Researcher: The target is the sulfur carrier protein ThiS from Chlorobiaceae: MSTIHITLNGQKRELPSGSSVADLLKLESADSLKVAVVVNEQIVRPDDRASHLLQKSDQVEILVFAGGG

The starting nanobody, numbered sequentially along its chain, is: EVQLVESGGGLVQPGGSLTLSCAASGFTVSSYIMAWYRQAPGKKRELVAGITTDGRKGYMDSVKGRFTISRDNAKNSVYLQMNSLRAEDTAVYYCATNLEVPDALSDDGEDLDLWGQGTLVTVSS

Computed backbone of the complex, before any changes:
């Protein structure tokens, strides 16, 4: 299984090749949250997330309410 | 005394340009994610562009390449440069942020707690 590397909120993240934005949200436990998602400066709306495939070196922002530790 | 004031809206022909301004008072814009939303008559409000505290930007698909969000920390202001305007860009444009959660946005702005009054942009052929 091949993998890709993206930048997620400024941090390197490794994902299986062929992962969608929806897959990423599930892996980050953000799939049930109200969020804005940006890939390479393009907002990816909820209806497009399952079909938007991530590519290596994509710059991704998941903009959620931050929980303090 | 915390507020956002938009300006720069108006009537413009298709293909034209406008610059919207959002002046903030009572807080520092660079400490919060800042966003532009728009709402056309009879439509849901939608996120147009956002700029994060560290200067990263995002745009809705239909405006990417035509609109540019920017921030001027010395003037405590955020801008939206709108080029190649189209009839479908007609809407009231709002500047907004979340003072309780500095990096939070959503597609409809549901959890944002500070909004400007809006500035009308009309693109008419």
């Amino acid at each position: 299984m091949s993998t890709i590397h993206i930048t997620l909120n400024g941090q390197k993240r490794e994902l299986p090749s062929g992962s969608s934005v929806a897959d990423l949200l599930k892996l980050e436990s953000a799939d049930s949250l109200k969020v804005a998602v940006v890939v390479n400066e393009q907002i990816v709306r909820p209806d497009d997330r399952a079909s938007h495939l991530l590519q290596k070196s994509d710059q991704v922002e998941i903009l959620v309410f931050a929980g303090g530790g | 005394e915390v507020q956002l004031v938009e300006s720069g809206g108006g009537l413009v022909q298709p293909g034209g340009s406008l610059t919207l301004s959002c002046a903030a008072s009572g807080f520092t814009v660079s400490s919060y994610i800042m966003a532009w939303y728009r709402q056309a008559p009879g439509k849901k409000r939608e996120l147009v562009a956002g700029i994060t505290t560290d200067g990263r930007k995002g745009y809705m698909d239909s405006v990417k390449g035509r609109f540019t969000i920017s921030r001027d920390n010395a003037k405590n202001s955020v801008y939206l440069q709108m080029n190649s305007l189209r009839a479908e860009d007609t809407a009231v444009y709002y500047c907004a942020t979340n003072l309780e959660v500095p990096d939070a946005l959503s597609d409809d702005g549901e959890d944002l707690d500070l909004w400007g009054q809006g500035t009308l942009v009309t693109v008419s052929s």

Modeller: All effects on binding described here, like the structures, are computed predictions rather than laboratory measurements.

Researcher: The first round changes the binder by p.Gly58Lys + p.Asn98Met. Gly58 in CDR2 grazes target Val38, Glu41 and Ile43, while Asn98 in CDR3 has no lasting contact. What happens?

Modeller: The pair is predicted to be severely damaging, leaving no reliable pose. There may be too little room for lysine at position 58. The starting design remains the baseline.

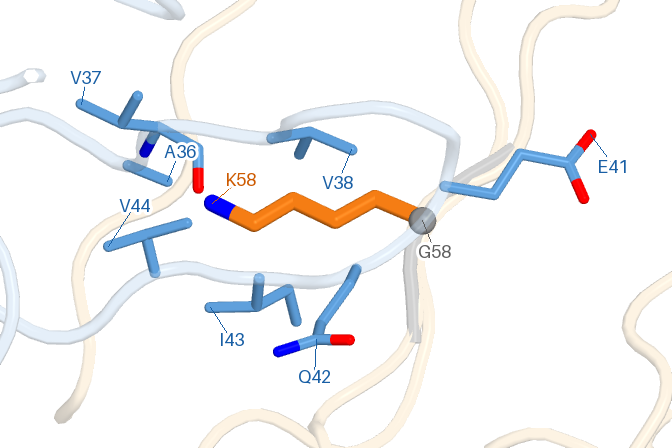
The p.Gly58Lys change is overlaid on the baseline pose near target Val38, Glu41 and Ile43, with the old residue gray, the new orange and the target blue. Here and below, any dashes link polar atoms that lie close in one sampled model; the text goes by what most predictions agree on, which may be fewer bonds.

Researcher: What about p.Ile33Ala + p.Val101Tyr? Ile33 in CDR1 brushes target Leu63, and Val101 in CDR3 rests against target Phe65.

Modeller: This is predicted to be advantageous and becomes the baseline. Ala33 makes no persistent contact, and Tyr101 stays against Phe65, where pairing two aromatic rings may help. Binder Asp108 loses its salt bridge to target Lys34, which therefore seems dispensable.

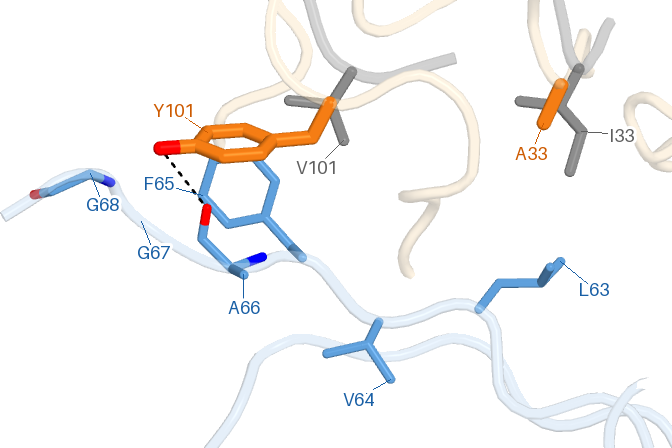
The p.Ile33Ala + p.Val101Tyr changes appear with target Leu63, Phe65 and Gly67.

Researcher: Next is p.Gly58Ala + p.Tyr59Trp + p.Ser106Tyr + p.Asp111Arg. Beside Gly58, Tyr59 forms backbone hydrogen bonds with target Glu41 and Ile43. In CDR3, Ser106 meets target Lys34 and Asp111 meets target Phe65.

Modeller: The predicted effect is severely damaging. The binder cannot be placed with confidence. Every changed residue grows, so crowding is plausible, but no single change can be blamed.

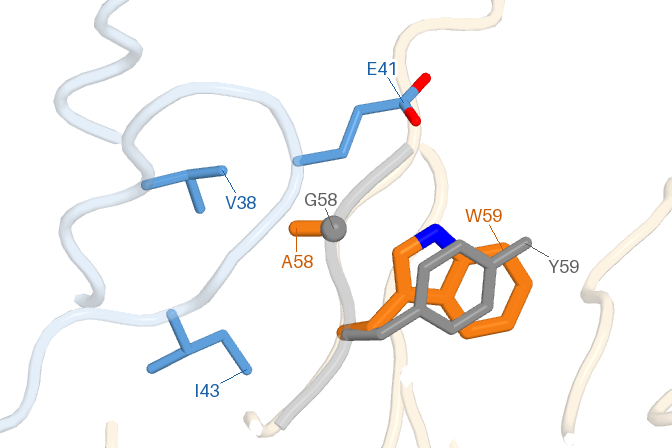
Target Val38, Glu41 and Ile43 are shown with p.Gly58Ala + p.Tyr59Trp.

Researcher: And p.Gly58Lys + p.Asp107Ser + p.Asp111Glu? Besides the glycine and the Phe65 contact, this alters CDR3's Asp107, which lies against target Pro46 and forms a salt bridge with target Arg49.

Modeller: It is predicted to be severely damaging, with no dependable complex. Serine cannot supply aspartate's charge, though Lys58 is also a suspect.

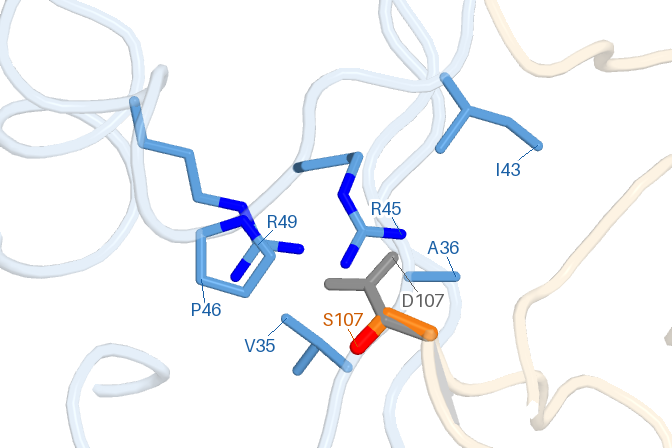
The p.Asp107Ser change is overlaid on the baseline pose near target Pro46 and Arg49.

Researcher: How does p.Tyr59Phe + p.Asp103Phe + p.Ser106Thr fare? Tyr59 bonds to the target backbone, Asp103 in CDR3 skims target Leu63 and Val64, and Ser106 meets Lys34.

Modeller: Predicted to be advantageous, it becomes the baseline. Phe59 keeps the backbone bonds, which need no hydroxyl, and Thr106 stays on Lys34. Phe103 settles against target Ala66. A ring may suit this nonpolar stretch better than a charge, although that change is not isolated.

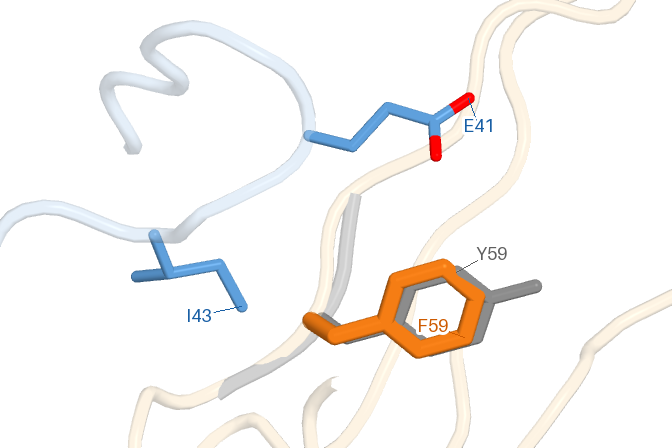
The p.Tyr59Phe change is shown beside target Glu41 and Ile43.

Researcher: Then comes p.Gly58Val + p.Phe103Tyr, changing the glycine near target Val38 and the ring on target Ala66.

Modeller: That is predicted to be severely damaging, and no trustworthy pose emerges. Tyrosine adds only a hydroxyl, so branched valine at position 58 seems the likelier cause.

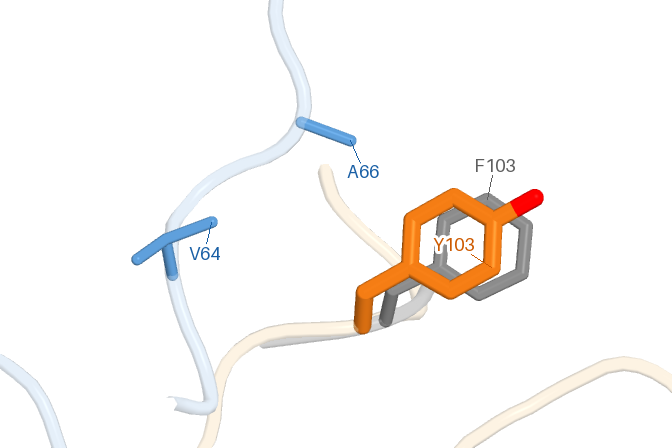
The p.Phe103Tyr change is overlaid on the baseline pose near target Val64 and Ala66.

Researcher: What of p.Phe59Tyr + p.Asp107Glu? Phe59 bonds to the backbone of target Glu41 and Ile43, and Asp107 contacts target Pro46 and Arg49.

Modeller: The combination is predicted to be damaging. Both positions keep their contacts, including the salt bridge, so the contacts do not explain it.

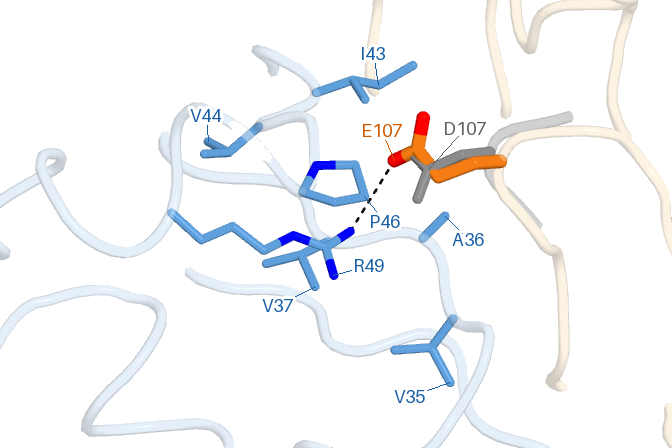
Target Ile43, Pro46 and Arg49 are drawn around p.Asp107Glu.

Researcher: Consider p.Gly58Leu + p.Ala104Gly + p.Leu105Ile. Gly58 lies near target Ile43. In CDR3, Ala104 touches target Val64 and Phe65, while Leu105 bonds to the backbone of target Ala36 and leans on target Leu63.

Modeller: This round is predicted to be severely damaging, without a credible pose. Every replacement of Gly58 so far ends this way. Despite the accompanying changes, that suggests the close approach of the two backbones leaves room only for glycine.

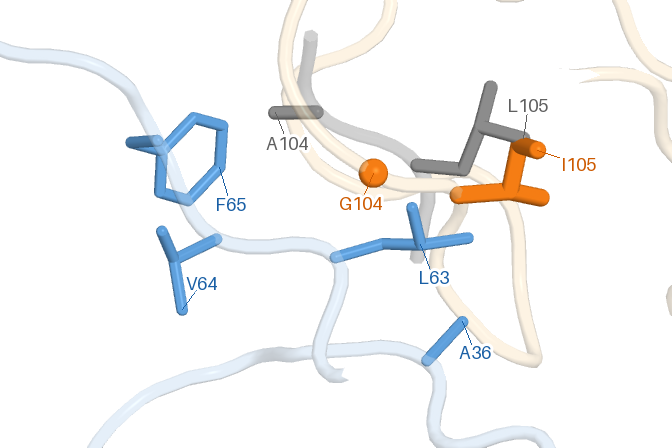
The p.Ala104Gly + p.Leu105Ile changes are overlaid on the baseline pose near target Ala36, Leu63 and Phe65.

Researcher: Within CDR2, what does p.Thr52Phe + p.Arg56Gln + p.Lys57Asp do? Arg56 forms a salt bridge with target Glu61. Thr52 grazes target Leu63, and Lys57 grazes target Val38 and Glu41.

Modeller: It is predicted to be severely damaging, and the binder's placement becomes uncertain. Removing two positive charges and adding a negative one probably suits those glutamates poorly. The bulk of Phe52 may also matter.

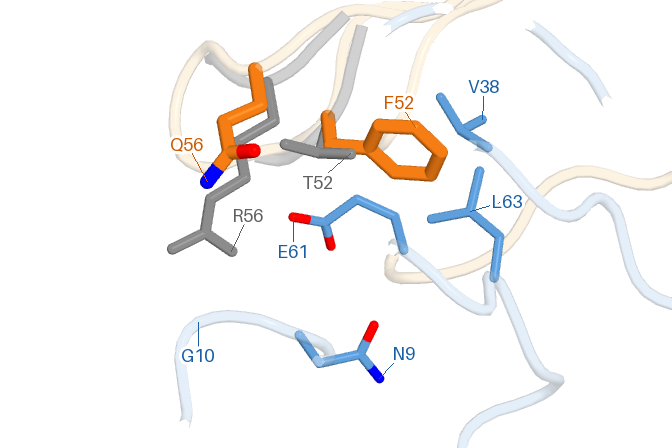
The p.Thr52Phe + p.Arg56Gln changes are overlaid on the baseline pose near target Glu61 and Leu63.

Researcher: Next is p.Asn98Val + p.Leu105Arg + p.Asp107Leu + p.Glu110Trp. Asn98 now brushes target Phe65, Leu105 holds target Ala36 and Leu63, and Asp107 and Glu110 pair with target Arg49 and Lys34, respectively.

Modeller: The set is predicted to be damaging. The pose shifts, and positions 105, 107 and 110 disengage. Val98 meets Leu63 and Phe65, binder Tyr37 and Leu47 also reach Phe65, and binder Leu99 bonds to target Val64. These gains apparently cannot replace CDR3's earlier grip.

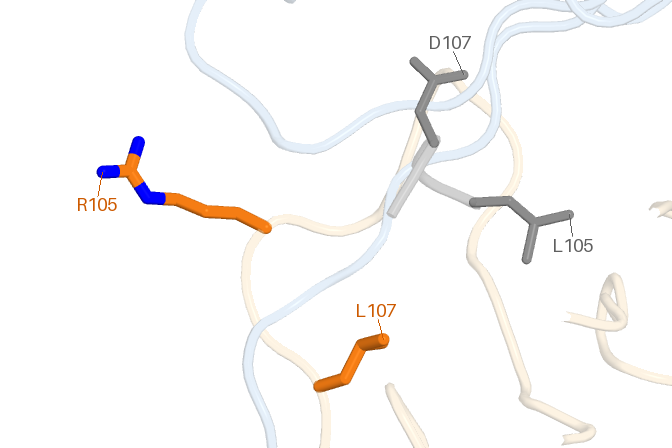
The p.Leu105Arg + p.Asp107Leu changes are shown with the baseline binder overlaid on the variant's pose.

Researcher: And p.Arg56Tyr + p.Phe103Ile + p.Leu105Arg? The old side chains contact target Glu61, Ala66 and Leu63, in that order.

Modeller: Here the prediction is severely damaging, with no convincing pose. Tyrosine gives up the salt bridge, and arginine would bring charge to a nonpolar contact. Either could contribute.

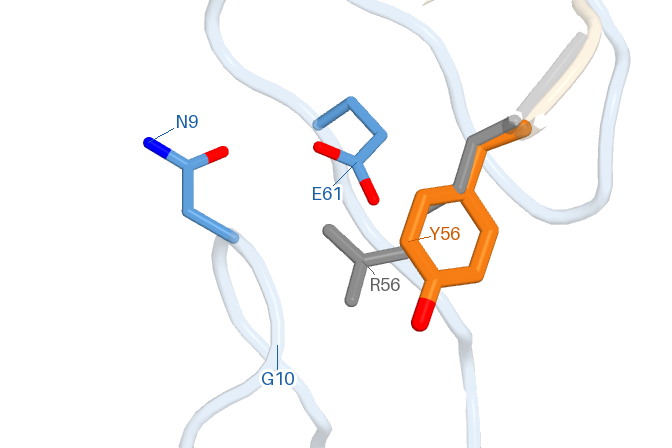
The p.Arg56Tyr change is overlaid on the baseline pose near target Asn9, Gly10 and Glu61.

Researcher: What about p.Arg56Lys + p.Ala104Tyr + p.Leu105Met? Arg56 pairs with target Glu61, Ala104 touches target Val64 and Phe65, and Leu105 holds target Ala36 and Leu63.

Modeller: These are predicted to be tolerated, performing about like the baseline, which stays. Lys56 keeps the salt bridge, Tyr104 lies against target Val35 and Phe65, and Met105 retains leucine's contacts while also packing against Ala36. Preserving charge at 56 and nonpolar character at 105 seems sufficient.

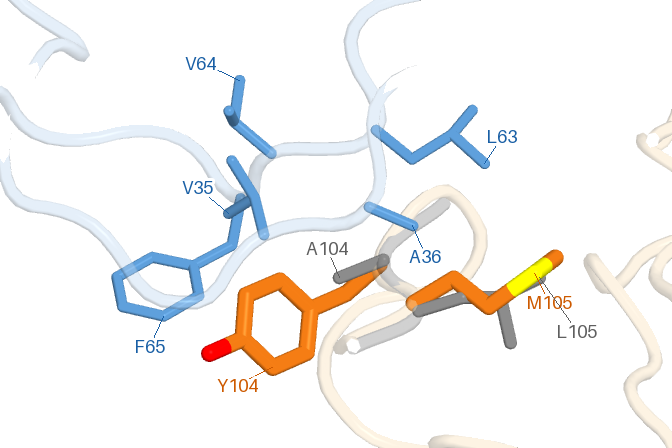
Target Val35, Ala36, Leu63 and Phe65 accompany p.Ala104Tyr + p.Leu105Met.

Researcher: How does p.Arg56Thr + p.Thr106Phe compare? The old residues contact target Glu61 and Lys34, respectively.

Modeller: It is predicted to be damaging. Thr56 touches Glu61 without a salt bridge, Phe106 moves to target Val35, and binder Glu110 stops packing against Lys34. Those losses may outweigh a new contact between binder Thr52 and target Leu63.

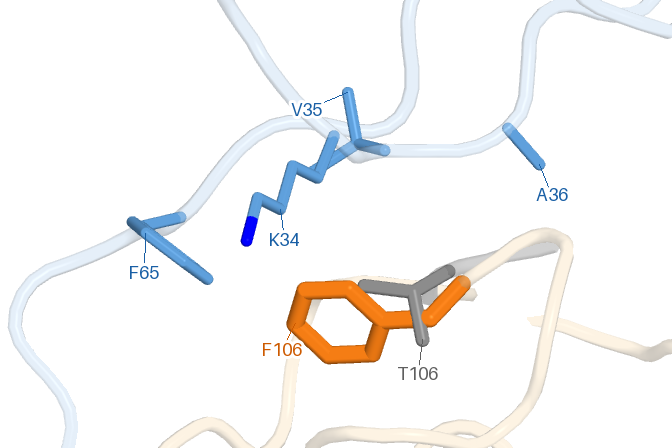
The p.Thr106Phe change appears with target Lys34, Val35 and Ala36.

Researcher: Take p.Phe59Tyr + p.Phe103Tyr + p.Thr106Ser + p.Asp111Gly. Phe59 bonds to the target backbone, and the others touch target Ala66, Lys34 and Phe65, in order.

Modeller: The set is predicted to be tolerated, and the baseline is unchanged. Tyr59 keeps the backbone bonds, the other three make only glancing contacts, and binder Glu110 loses its salt bridge to Lys34. The contacts do not explain why this costs so little. Tolerance of Tyr59 does hint that Glu107 is the problem in their earlier pairing.

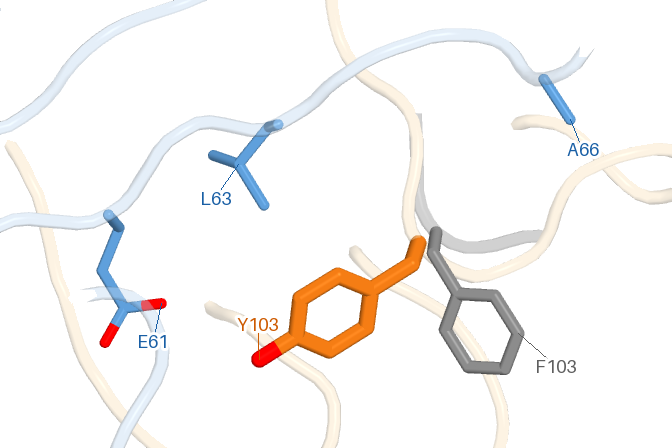
The p.Phe103Tyr change appears with target Glu61, Leu63 and Ala66.

Researcher: What follows from p.Asp54Gly + p.Arg56Ser + p.Tyr101Gly + p.Glu110Tyr? Asp54 in CDR2 has no stable contact, while the others engage target Glu61, Phe65 and Lys34, respectively.

Modeller: They are predicted to be damaging. Gly54 stays unengaged, Ser56 hydrogen-bonds to Glu61 and touches target Leu63, and Gly101 and Tyr110 only skim the surface. The binder shifts, gaining CDR1 contacts with the target's tail but losing Leu105's hold on target Ala36 and Leu63. Removing the ring and the charge pairs may loosen its anchoring.

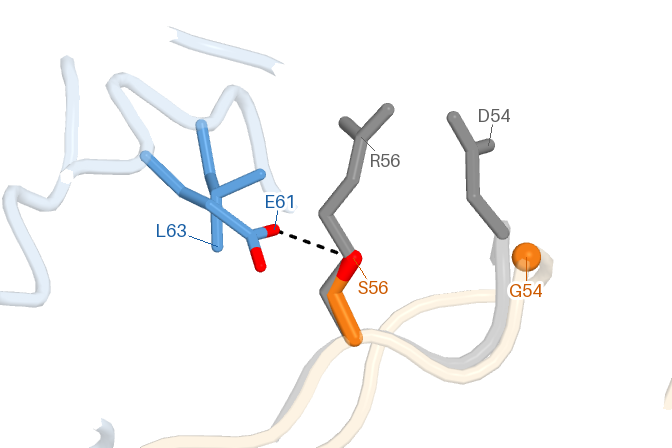
The p.Asp54Gly + p.Arg56Ser changes appear near target Glu61 and Leu63, with the baseline binder overlaid on the variant's pose.

Researcher: And p.Lys57Ile + p.Thr106Phe + p.Asp107Met? Lys57 brushes target Val38 and Glu41, Thr106 meets target Lys34, and Asp107 contacts target Pro46 and Arg49.

Modeller: This is predicted to be severely damaging. Ile57 rests on Glu41, Phe106 makes only faint contact, and Met107 bonds to the Lys34 backbone and packs broadly, including against target Ile43, Arg45 and Pro46. However, the Arg49 salt bridge disappears, as does binder Glu110's bridge to Lys34. Extra nonpolar contact seems a poor substitute for matched charges here.

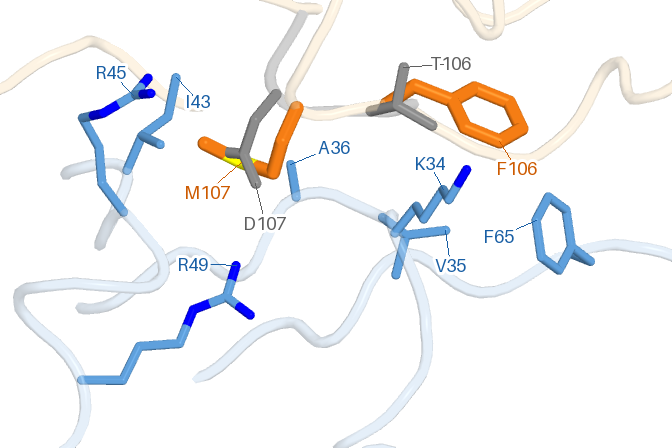
Target Lys34, Ile43, Arg45 and Arg49 are shown with p.Thr106Phe + p.Asp107Met.

Researcher: Next is p.Ser31Asp + p.Tyr32Trp + p.Leu105Ile + p.Asp111Gly. The two CDR1 residues lack lasting contacts, Leu105 holds target Ala36 and Leu63, and Asp111 touches target Phe65.

Modeller: The round is predicted to be highly advantageous and becomes the baseline. Ile105 forms backbone hydrogen bonds with both Ala36 and Leu63 and nestles against Leu63 and Phe65. Binder Ala33 and Thr52 reach Phe65 as Ala104 leaves it, and Tyr101 gains target Gly67. Asp31, Trp32 and Gly111 make no persistent contact.

Isoleucine favors an extended backbone, which may encourage this pairing, though the other changes could act indirectly. Its presence here suggests that its partners account for the earlier damaging round containing it.

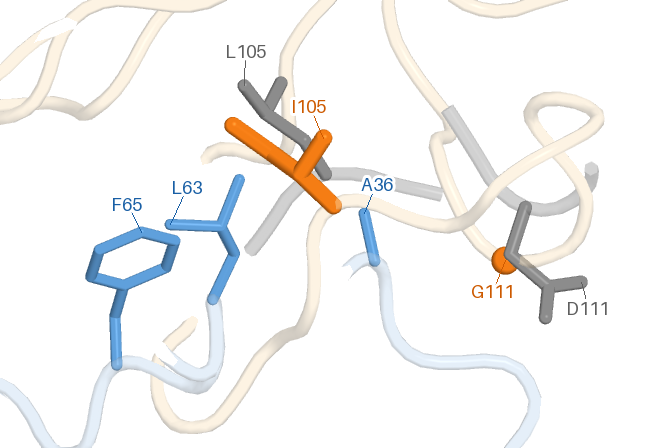
The p.Leu105Ile + p.Asp111Gly changes appear with target Ala36, Leu63 and Phe65.

Researcher: What about p.Pro102Asn + p.Phe103Gly + p.Asp107Thr? Pro102 grazes target Phe65 and Ala66, and Phe103 now lies against Phe65 and bonds to its backbone. Asp107 contacts target Pro46 and Arg49 and the backbone of target Lys34.

Modeller: That is predicted to be damaging. Asn102 touches only lightly. Gly103 and Thr107 keep their backbone bonds, and Thr107 rests on target Ala36 and Pro46, but the ring contact and salt bridge vanish. Binder Thr52 and Tyr101 also leave Phe65, suggesting that backbone bonds need side-chain support.

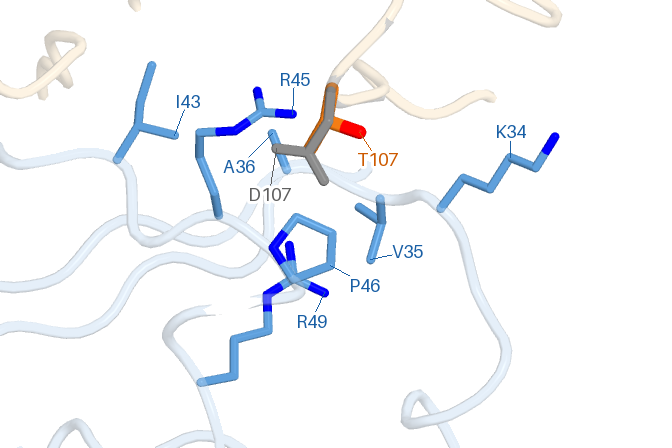
The p.Asp107Thr change appears with target Lys34, Ala36, Pro46 and Arg49.

Researcher: Which design is best overall?

Modeller: It carries p.Ser31Asp + p.Tyr32Trp + p.Ile33Ala + p.Tyr59Phe + p.Val101Tyr + p.Asp103Phe + p.Leu105Ile + p.Ser106Thr + p.Asp111Gly. It is predicted to be far better than the start, with a confidently modelled interface. Its sequence is: EVQLVESGGGLVQPGGSLTLSCAASGFTVSDWAMAWYRQAPGKKRELVAGITTDGRKGFMDSVKGRFTISRDNAKNSVYLQMNSLRAEDTAVYYCATNLEYPFAITDDGEGLDLWGQGTLVTVSS

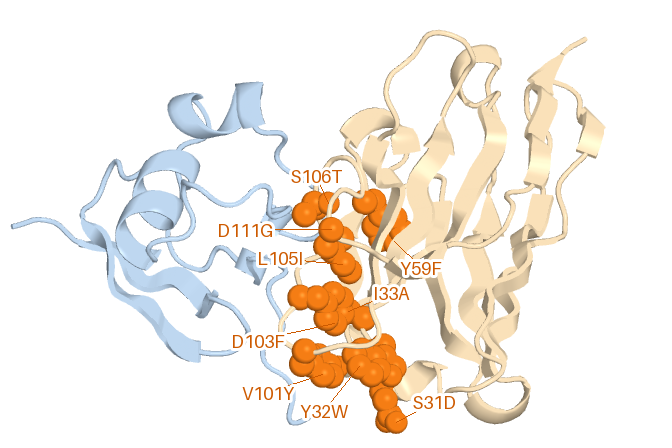
The whole complex shows the target in pale blue and the binder in pale orange, with side chains that differ from the start as orange spheres.

Researcher: What does this target want from a binder?

Modeller: The predictions favor backbone pairing in two places: binder position 59 with target Glu41 and Ile43, and binder positions 103, 105 and 107 with target Phe65, Leu63, Ala36 and Lys34. Framework Leu47, Asp61 and Lys64 add contacts along target Asn40 to Ile43.

Around target Leu63 and Phe65, they favor aromatic residues at binder positions 101 and 103 and a nonpolar one at 105, with isoleucine in the best design. They also favor arginine or lysine at 56 for target Glu61, and aspartate at 107 for target Arg49. Salt bridges to target Lys34 appear more negotiable, as do binder positions 104 and 111.

They disfavor replacing Gly58, putting arginine at 105, placing a large ring at 106, and removing the charges at 56 or 107. Because the changes come in groups, each of these preferences remains an inference.